The target is the bacterial enzyme 6-carboxy-5,6,7,8-tetrahydropterin synthase.

Target sequence: MYALTVRTSFAAAHRLLEYDGNCERLHGHNWQVEVTVESPTLDERGIALDFRIIKASLNGLLSRFDHRYMNEVPPFDGLNPSSENLARHLYEEMGKSVPPPARVSRVTVWESDDARAEYSRPA

Starting binder, a 68-residue miniprotein: GPSLFDAGGSDDDRDARIVVQIIMRHLRRHRGRVSPELLEVVRELRRDYADYLSDDERRELERVLRRN

Here is the predicted structure of the unmutated complex.
């Protein structure tokens, strides 16, 4: 199994709803995002998938959130914009861009140097 | 009440400027009517982030509030 990881960043502001329905204060982060793609095979050039394709797809997806108030950007206009929900959303959307036999295996988002959330599914 | 923080170079000051920059850019790119939720963000920025706003940024927030 071959694993390829692409890392990039974006900046966004968000506000989390608390369990009692109250909102937290407005927060901003420079998010670091890692996407890992796995493939069982290489092509005739010894390449599993071009890193530039992965990074272009990821940057295209993140451009919707970059320098935005996330609570107004779908799906976060109806879903709490937590790091966990962001990681899952990016996992699902990146999965649409990765052709078989490759697949997205995990997405990791760092909301700070010390805190991350990760979403994955077993193969 | 005011959170306290120390003079110069703190992560809180850098974080506050990031929030201001993001919201100002969001407002410039925003199309259509400003929602009640976004108006609350604008009021919060003017009230709680005042020390981090430029004069131009403060005037832009005031324009948004007058329009809505």

All structures and binding effects here are computed, not measured, and may be mistaken.

## Round 1: P2->N

The P2->N mutation is predicted to leave affinity for the target about unchanged. P2, in the binder's N-terminal loop, has no lasting contact. Asparagine adds a hydrogen bond to target E24, and the backbone of binder G1 gains one to target E84. Bonds from a presumably flexible tail may be worth little. The starting design remains the running best.

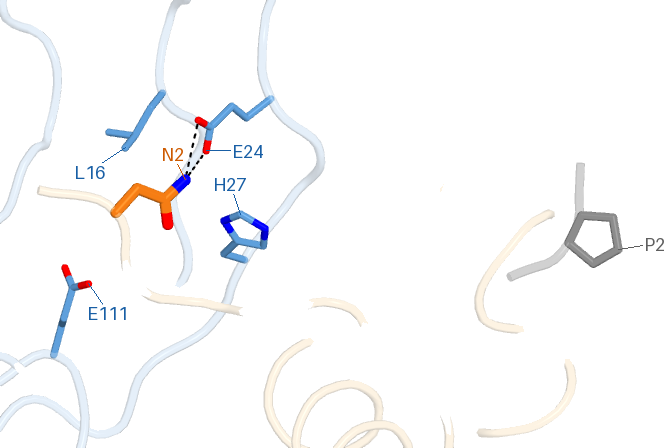
P2->N near target L16, E24, H27 and E111, with the old binder overlaid on the new pose, the old side chain gray, the new one orange and target residues blue. These views use one predicted model apiece and draw its polar contacts as dashes; a bond that most other predictions lack is treated as absent in the text.

## Round 2: D15->E

The D15->E variant, set against the running best, is a stronger binder in the prediction. D15, on the binder's first helix, makes no steady contact. Glutamate carries the same charge one carbon farther, apparently enough to hydrogen bond with target H27 and the backbone of target G28. Binder Q21 also engages target H67, while binder E44 loses its bond to the target L26 backbone. The swap is carried forward.

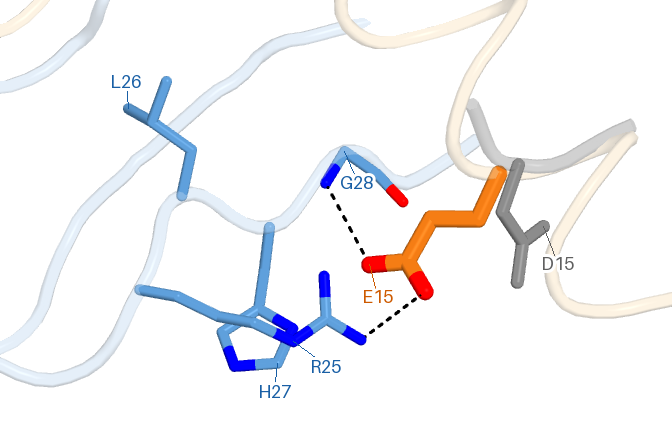
D15->E beside target R25, L26, H27 and G28.

## Round 3: E15->K + Q21->A

With E15->K + Q21->A in place, predicted binding is far weaker than for the running best. Lysine reverses the charge and loses the bonds to target H27 and G28. Alanine, also on the first helix, gives up glutamine's hydrogen bond and packing with target H67. Binder I18 leaves target G28 too, and a new salt bridge from binder D48 to target R25 does not compensate. The blame cannot be divided between the swaps, and both are dropped.

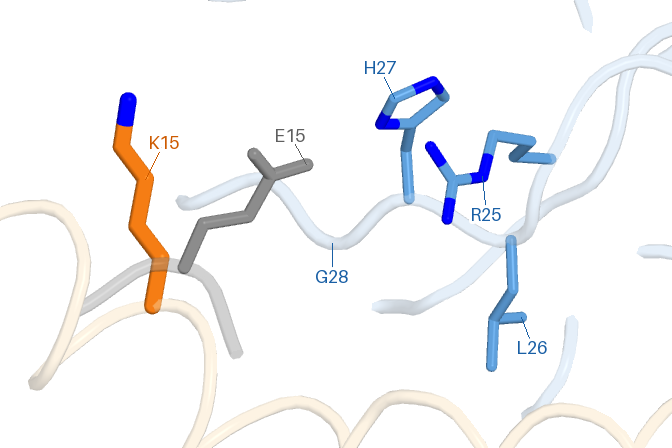
E15->K beside target R25, L26, H27 and G28.

## Round 4: R25->H + Y49->W

In the model, R25->H + Y49->W appears to compromise binding. Histidine rests against target H67, as the binder's arginine does. On the second helix, tryptophan lacks the tyrosine hydroxyl, and a hydrogen bond to the target L26 backbone gives way to simple packing. Binder I18 and Q21 also lose hold of target G28 and H67, respectively. Either swap could be responsible, and neither is kept.

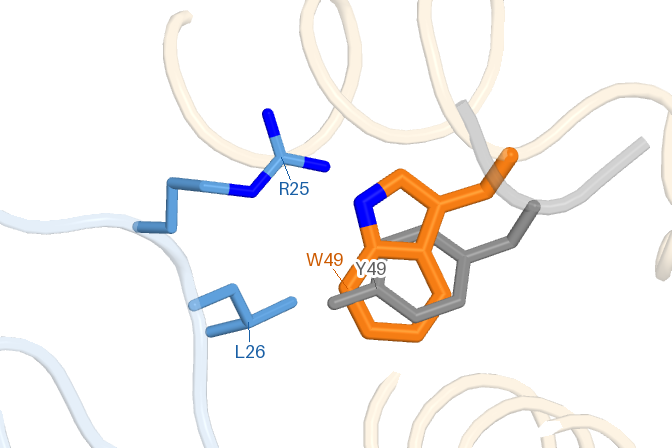
Y49->W beside target R25 and L26.

## Round 5: E15->L

Following E15->L, the modelled complex shows essentially unchanged binding. Leucine cannot form glutamate's hydrogen bonds, but it lies against target G28 and H29. The pose shifts, bringing binder V19 to target A13 and away from H27. Nonpolar contact seems able to stand in for polar contact here, so a negative charge is not essential. E15 stays.

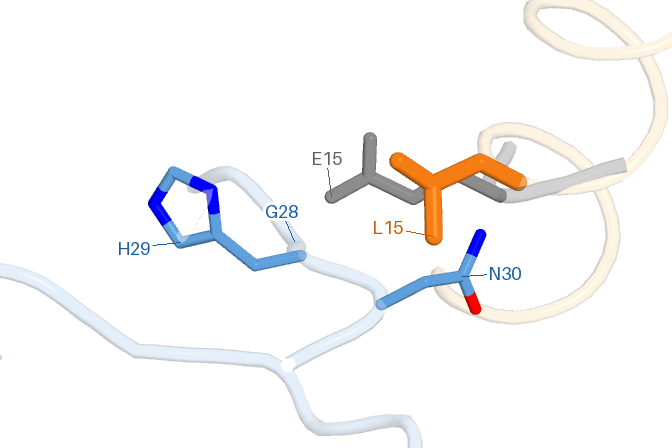
E15->L near target G28, H29 and N30, with the old binder overlaid on the new pose.

## Round 6: E44->D

Taken on its own, E44->D appears to disfavor predicted binding. Both acids form a salt bridge from the second helix to target R15. With aspartate, however, binder E15 loses its bonds to target H27 and G28, and binder I18 slips off G28. The shorter side chain may preserve the bridge only by pulling the binder out of position. E44 stays.

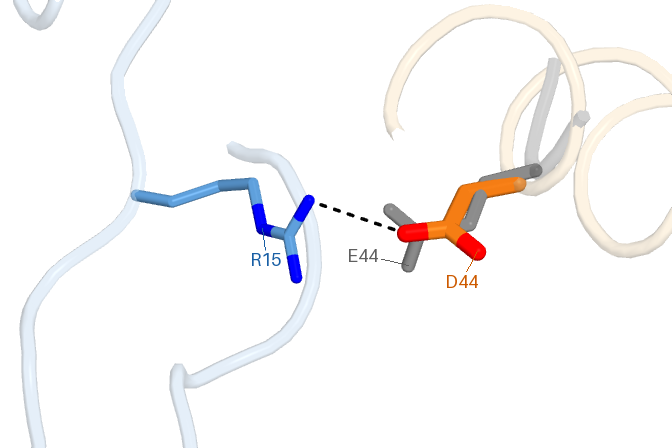
E44->D beside target R15.

## Round 7: R25->T

The R25->T mutation is expected to have little effect on affinity. Threonine touches target H67 just as the binder's arginine does, suggesting that this first-helix contact needs neither length nor positive charge. The running best is unchanged.

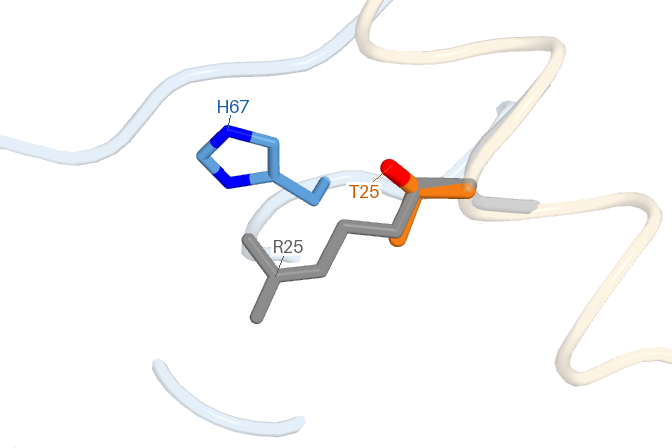
R25->T beside target H67.

## Round 8: I22->V

The I22->V variant is computed to be a stronger binder than the running best. Valine occupies the same spot, between target A11, A12 and A13 on one side and H67 and R68 on the other. Being one carbon smaller, it may let the first helix settle closer: binder I18 now reaches target H29, and binder I23 reaches target A13. The gain comes even though binder R29 approaches the like-charged target R68. The swap is carried forward.

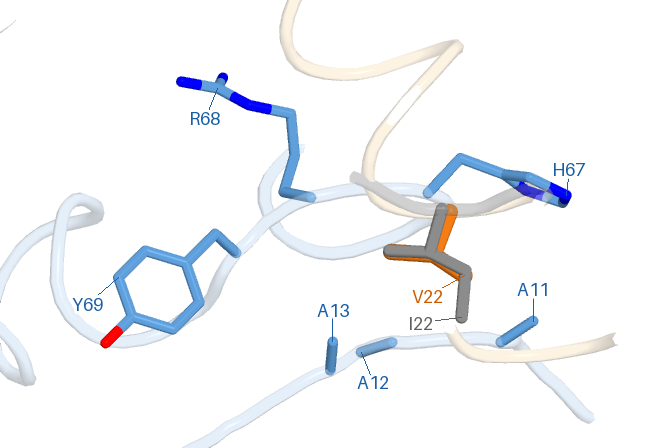
I22->V among target A11, A12, A13, H67, R68 and Y69.

## Round 9: L4->P

With L4->P in place, predicted binding is about the same as for the running best. Neither residue makes lasting contact from the binder's N-terminal loop, where proline's backbone constraint seems harmless. L4 stays.

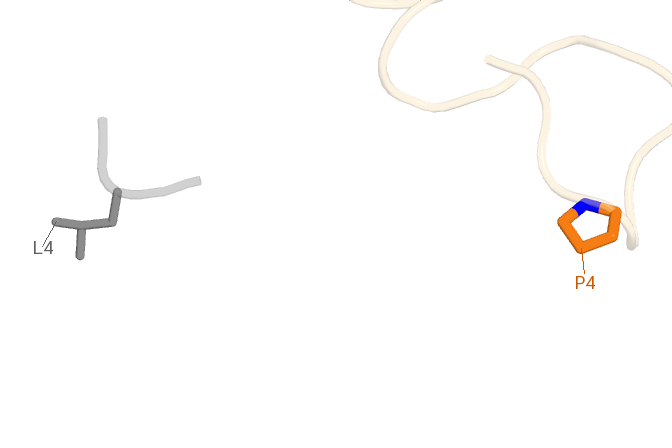
L4->P with the old binder overlaid on the new pose and no target residue close enough to draw.

## Round 10: G1->N

By the calculation, G1->N appears to be neutral. The binder's first residue has no steady contact as glycine, and the added amide finds no partner on the target. G1 stays.

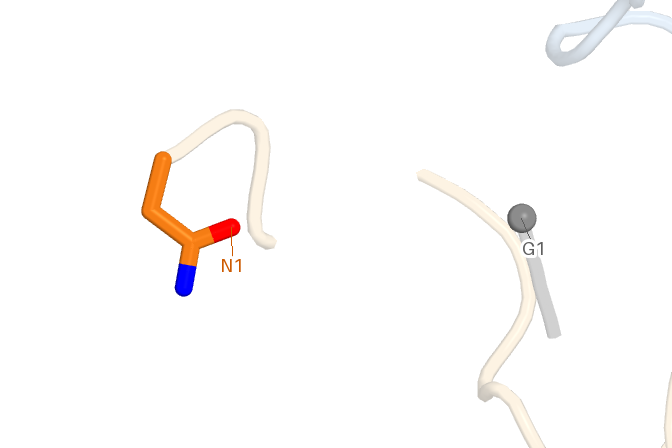
G1->N with the old binder overlaid on the new pose and no target residue within drawing range.

## Round 11: L38->I

Following L38->I, the complex shows impaired binding in the prediction. Leucine on the second helix leans against target E72. Isoleucine keeps that contact and adds target Y69, but binder H26 loses its hydrogen bond to target R68. Branching nearer the backbone may disturb the local fit, though the contacts do not settle the cause. L38 stays.

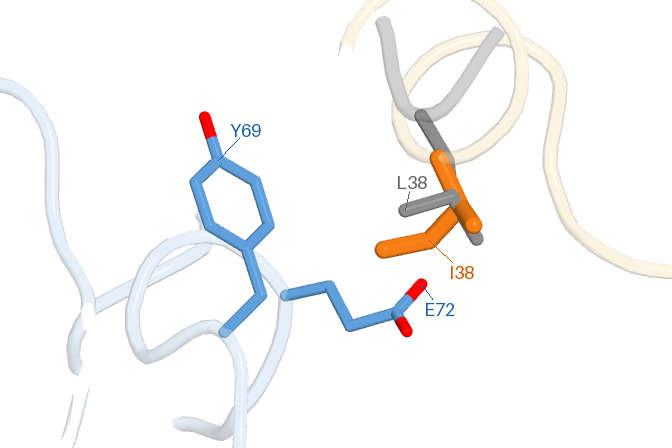
L38->I beside target Y69 and E72.

## Round 12: Q21->L + E37->Y

Taken together, Q21->L + E37->Y appear to disfavor modelled binding. Leucine still touches target H67 but cannot hydrogen bond to it, although binder R25 now does. On the second helix, glutamate's hydrogen bond and packing with target Y69 vanish, and tyrosine finds no replacement. These losses plausibly explain the result, but their shares are unknown. Both swaps are dropped.

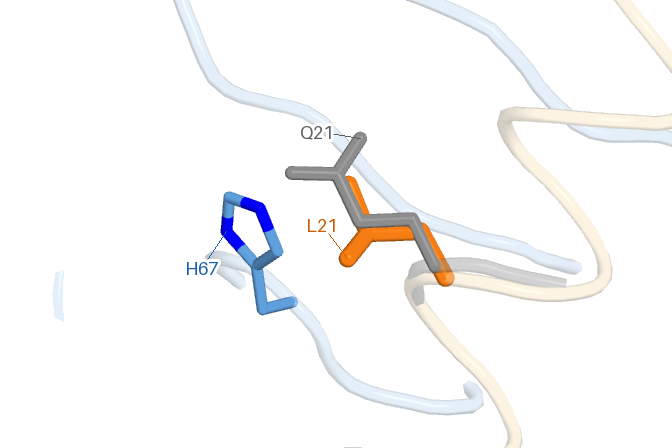
Q21->L beside target H67.

## Round 13: H26->Q

The H26->Q mutation is predicted to leave affinity roughly intact. On the first helix, histidine nestles against target R68, Y69 and E72, hydrogen bonding to R68, E72 and the Y69 backbone. Glutamine's amide preserves the bonds to E72 and Y69 and still touches R68, which seems sufficient even as binder E15, Q21 and V22 shed some contact. H26 stays.

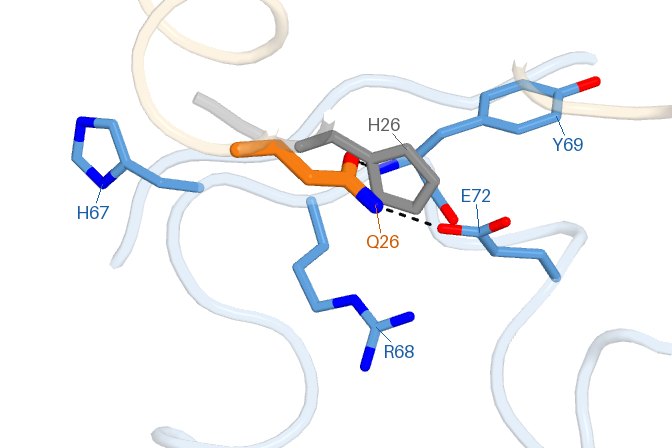
H26->Q among target H67, R68, Y69 and E72.

## Round 14: G1->N + H26->Q

The G1->N + H26->Q variant, set against the running best, is an equivalent binder in the model. Asparagine remains unengaged, and glutamine again bonds to target E72 and the Y69 backbone in histidine's place. The pair behaves like its separate swaps and is not adopted.

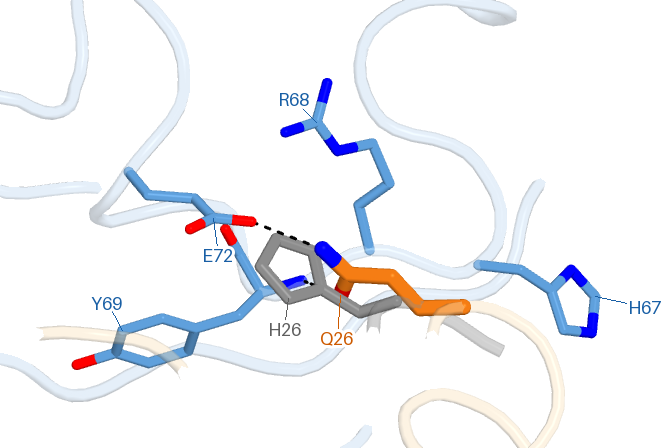
H26->Q, from the paired swap, among target H67, R68, Y69 and E72.

## Round 15: V19->A + E37->R

With V19->A + E37->R in place, predicted binding is stronger than for the running best. Alanine keeps valine's first-helix contacts with target L26 and H27 using less bulk. Arginine gives up glutamate's hold on target Y69, instead hydrogen bonding to the backbones of target N71 and D77 and lying along E72 and D77. A long, positive side chain should suit that acidic patch.

Binder E15 also rearranges, trading its side-chain hydrogen bonds for packing against target H27 and H29 and a backbone-to-backbone bond with G28. Neither swap is tested alone, so the credit belongs to the pair. Both are carried forward.

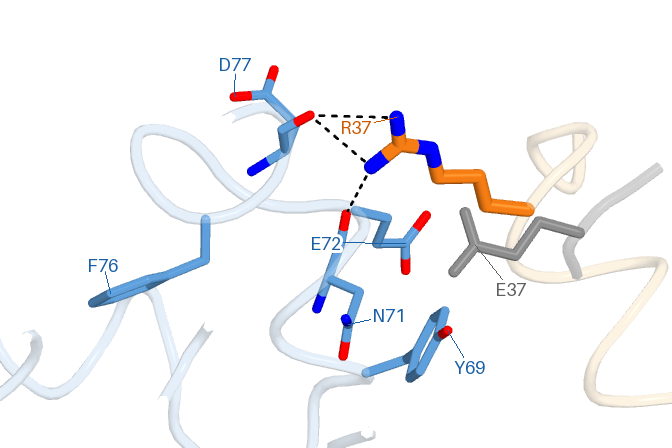
E37->R near target Y69, N71, E72, F76 and D77.

## Round 16: H26->Q

On the new running best, H26->Q appears to be neutral for computed binding. Histidine now only touches target R68. Glutamine keeps that contact and adds hydrogen bonds to target E72 and the Y69 backbone, while binder R37 gains target Y69 and binder L38 loses E72. The changes may offset each other. H26 stays.

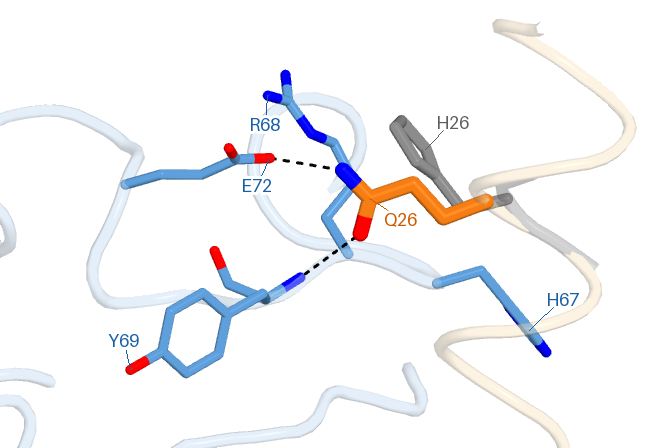
H26->Q in the updated binder, among target H67, R68, Y69 and E72.

## Round 17: A19->F

Following A19->F, the modelled complex shows impaired binding. Phenylalanine retains alanine's contacts with target L26 and H27 and extends to A13. On the second helix, binder E44 gains contact with target L26, but binder L45 loses it and binder L38 leaves target E72. The ring may be too bulky for the neighboring helix to sit as before. A19 stays.

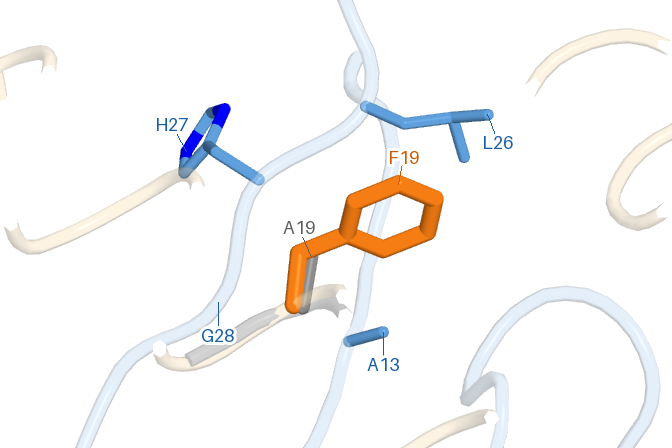
A19->F among target A13, L26, H27 and G28.

## Round 18: R14->L

By itself, R14->L appears to be binding-neutral in the prediction. The first-helix arginine only grazes target S112, and leucine makes no lasting contact, so little seems to be at stake. R14 stays.

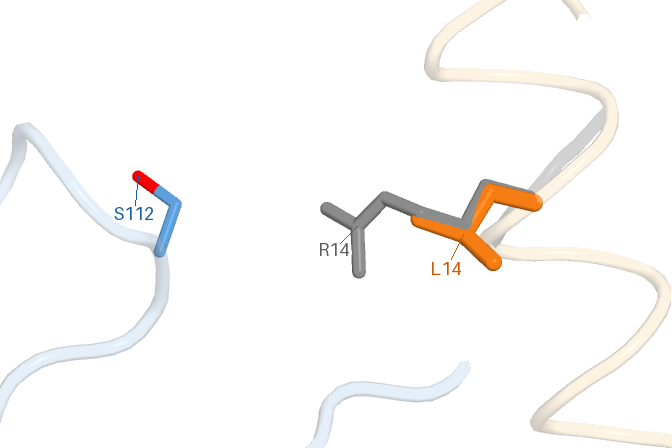
R14->L near target S112.

## Round 19: G1->N + H26->Q

The G1->N + H26->Q pair is expected to leave affinity much as it is. Asparagine gives up glycine's faint brush with target D113. Glutamine again adds bonds to target E72 and the Y69 backbone, but binder R25 loses its bond to target H67 and binder L38 loses contact with target E72. Gains and losses seem to balance, and neither swap is kept.

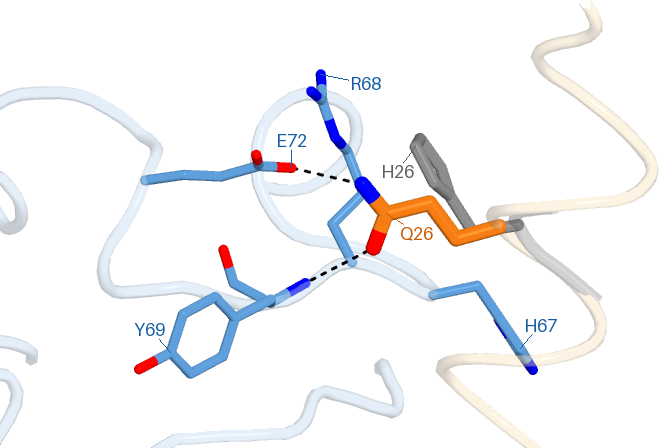
H26->Q, with G1->N also present, among target H67, R68, Y69 and E72.

## What the predictions favor

The best design overall comes from round 15 and carries D15->E + V19->A + I22->V + E37->R. It is predicted to bind far better than the starting design, with a confidently modelled interface.

Final binder: GPSLFDAGGSDDDREARIAVQVIMRHLRRHRGRVSPRLLEVVRELRRDYADYLSDDERRELERVLRRN

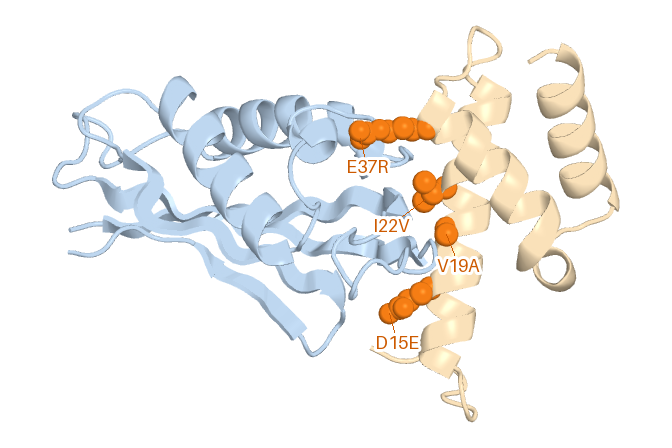
The whole final complex, with the target pale blue, the binder pale orange and the side chains that differ from the start as orange spheres.

Along the binder's first helix, the predictions favor compact nonpolar side chains: valine over isoleucine at 22, against target A11, A12, H67 and R68, and alanine over phenylalanine at 19, against target L26 and H27. Binder I18 and I23 flank this core. Position 15 needs to reach the target's H27 to H29 stretch, which glutamate and leucine do and aspartate does not.

On the second helix, the predictions favor glutamate over aspartate at 44 for the salt bridge to target R15, and leucine over isoleucine at 38, beside target E72. Binder V41 and L45 cover target L26, while binder Y49 bonds to its backbone. Arginine at 37 fits the acidic patch of target E72 and D77, though its predicted benefit is seen only together with A19.

Binder position 25 tolerates threonine, 26 tolerates glutamine, and the swaps tried at 1, 2, 4 and 14 change little. Lysine at 15, alanine or leucine at 21, histidine at 25, tyrosine at 37 and tryptophan at 49 warrant caution, although each occurs only within a pair predicted to bind less well. Above all, the models favor side chains that reach their partners without displacing neighboring contacts, and an added hydrogen bond or extra bulk does not by itself improve predicted binding.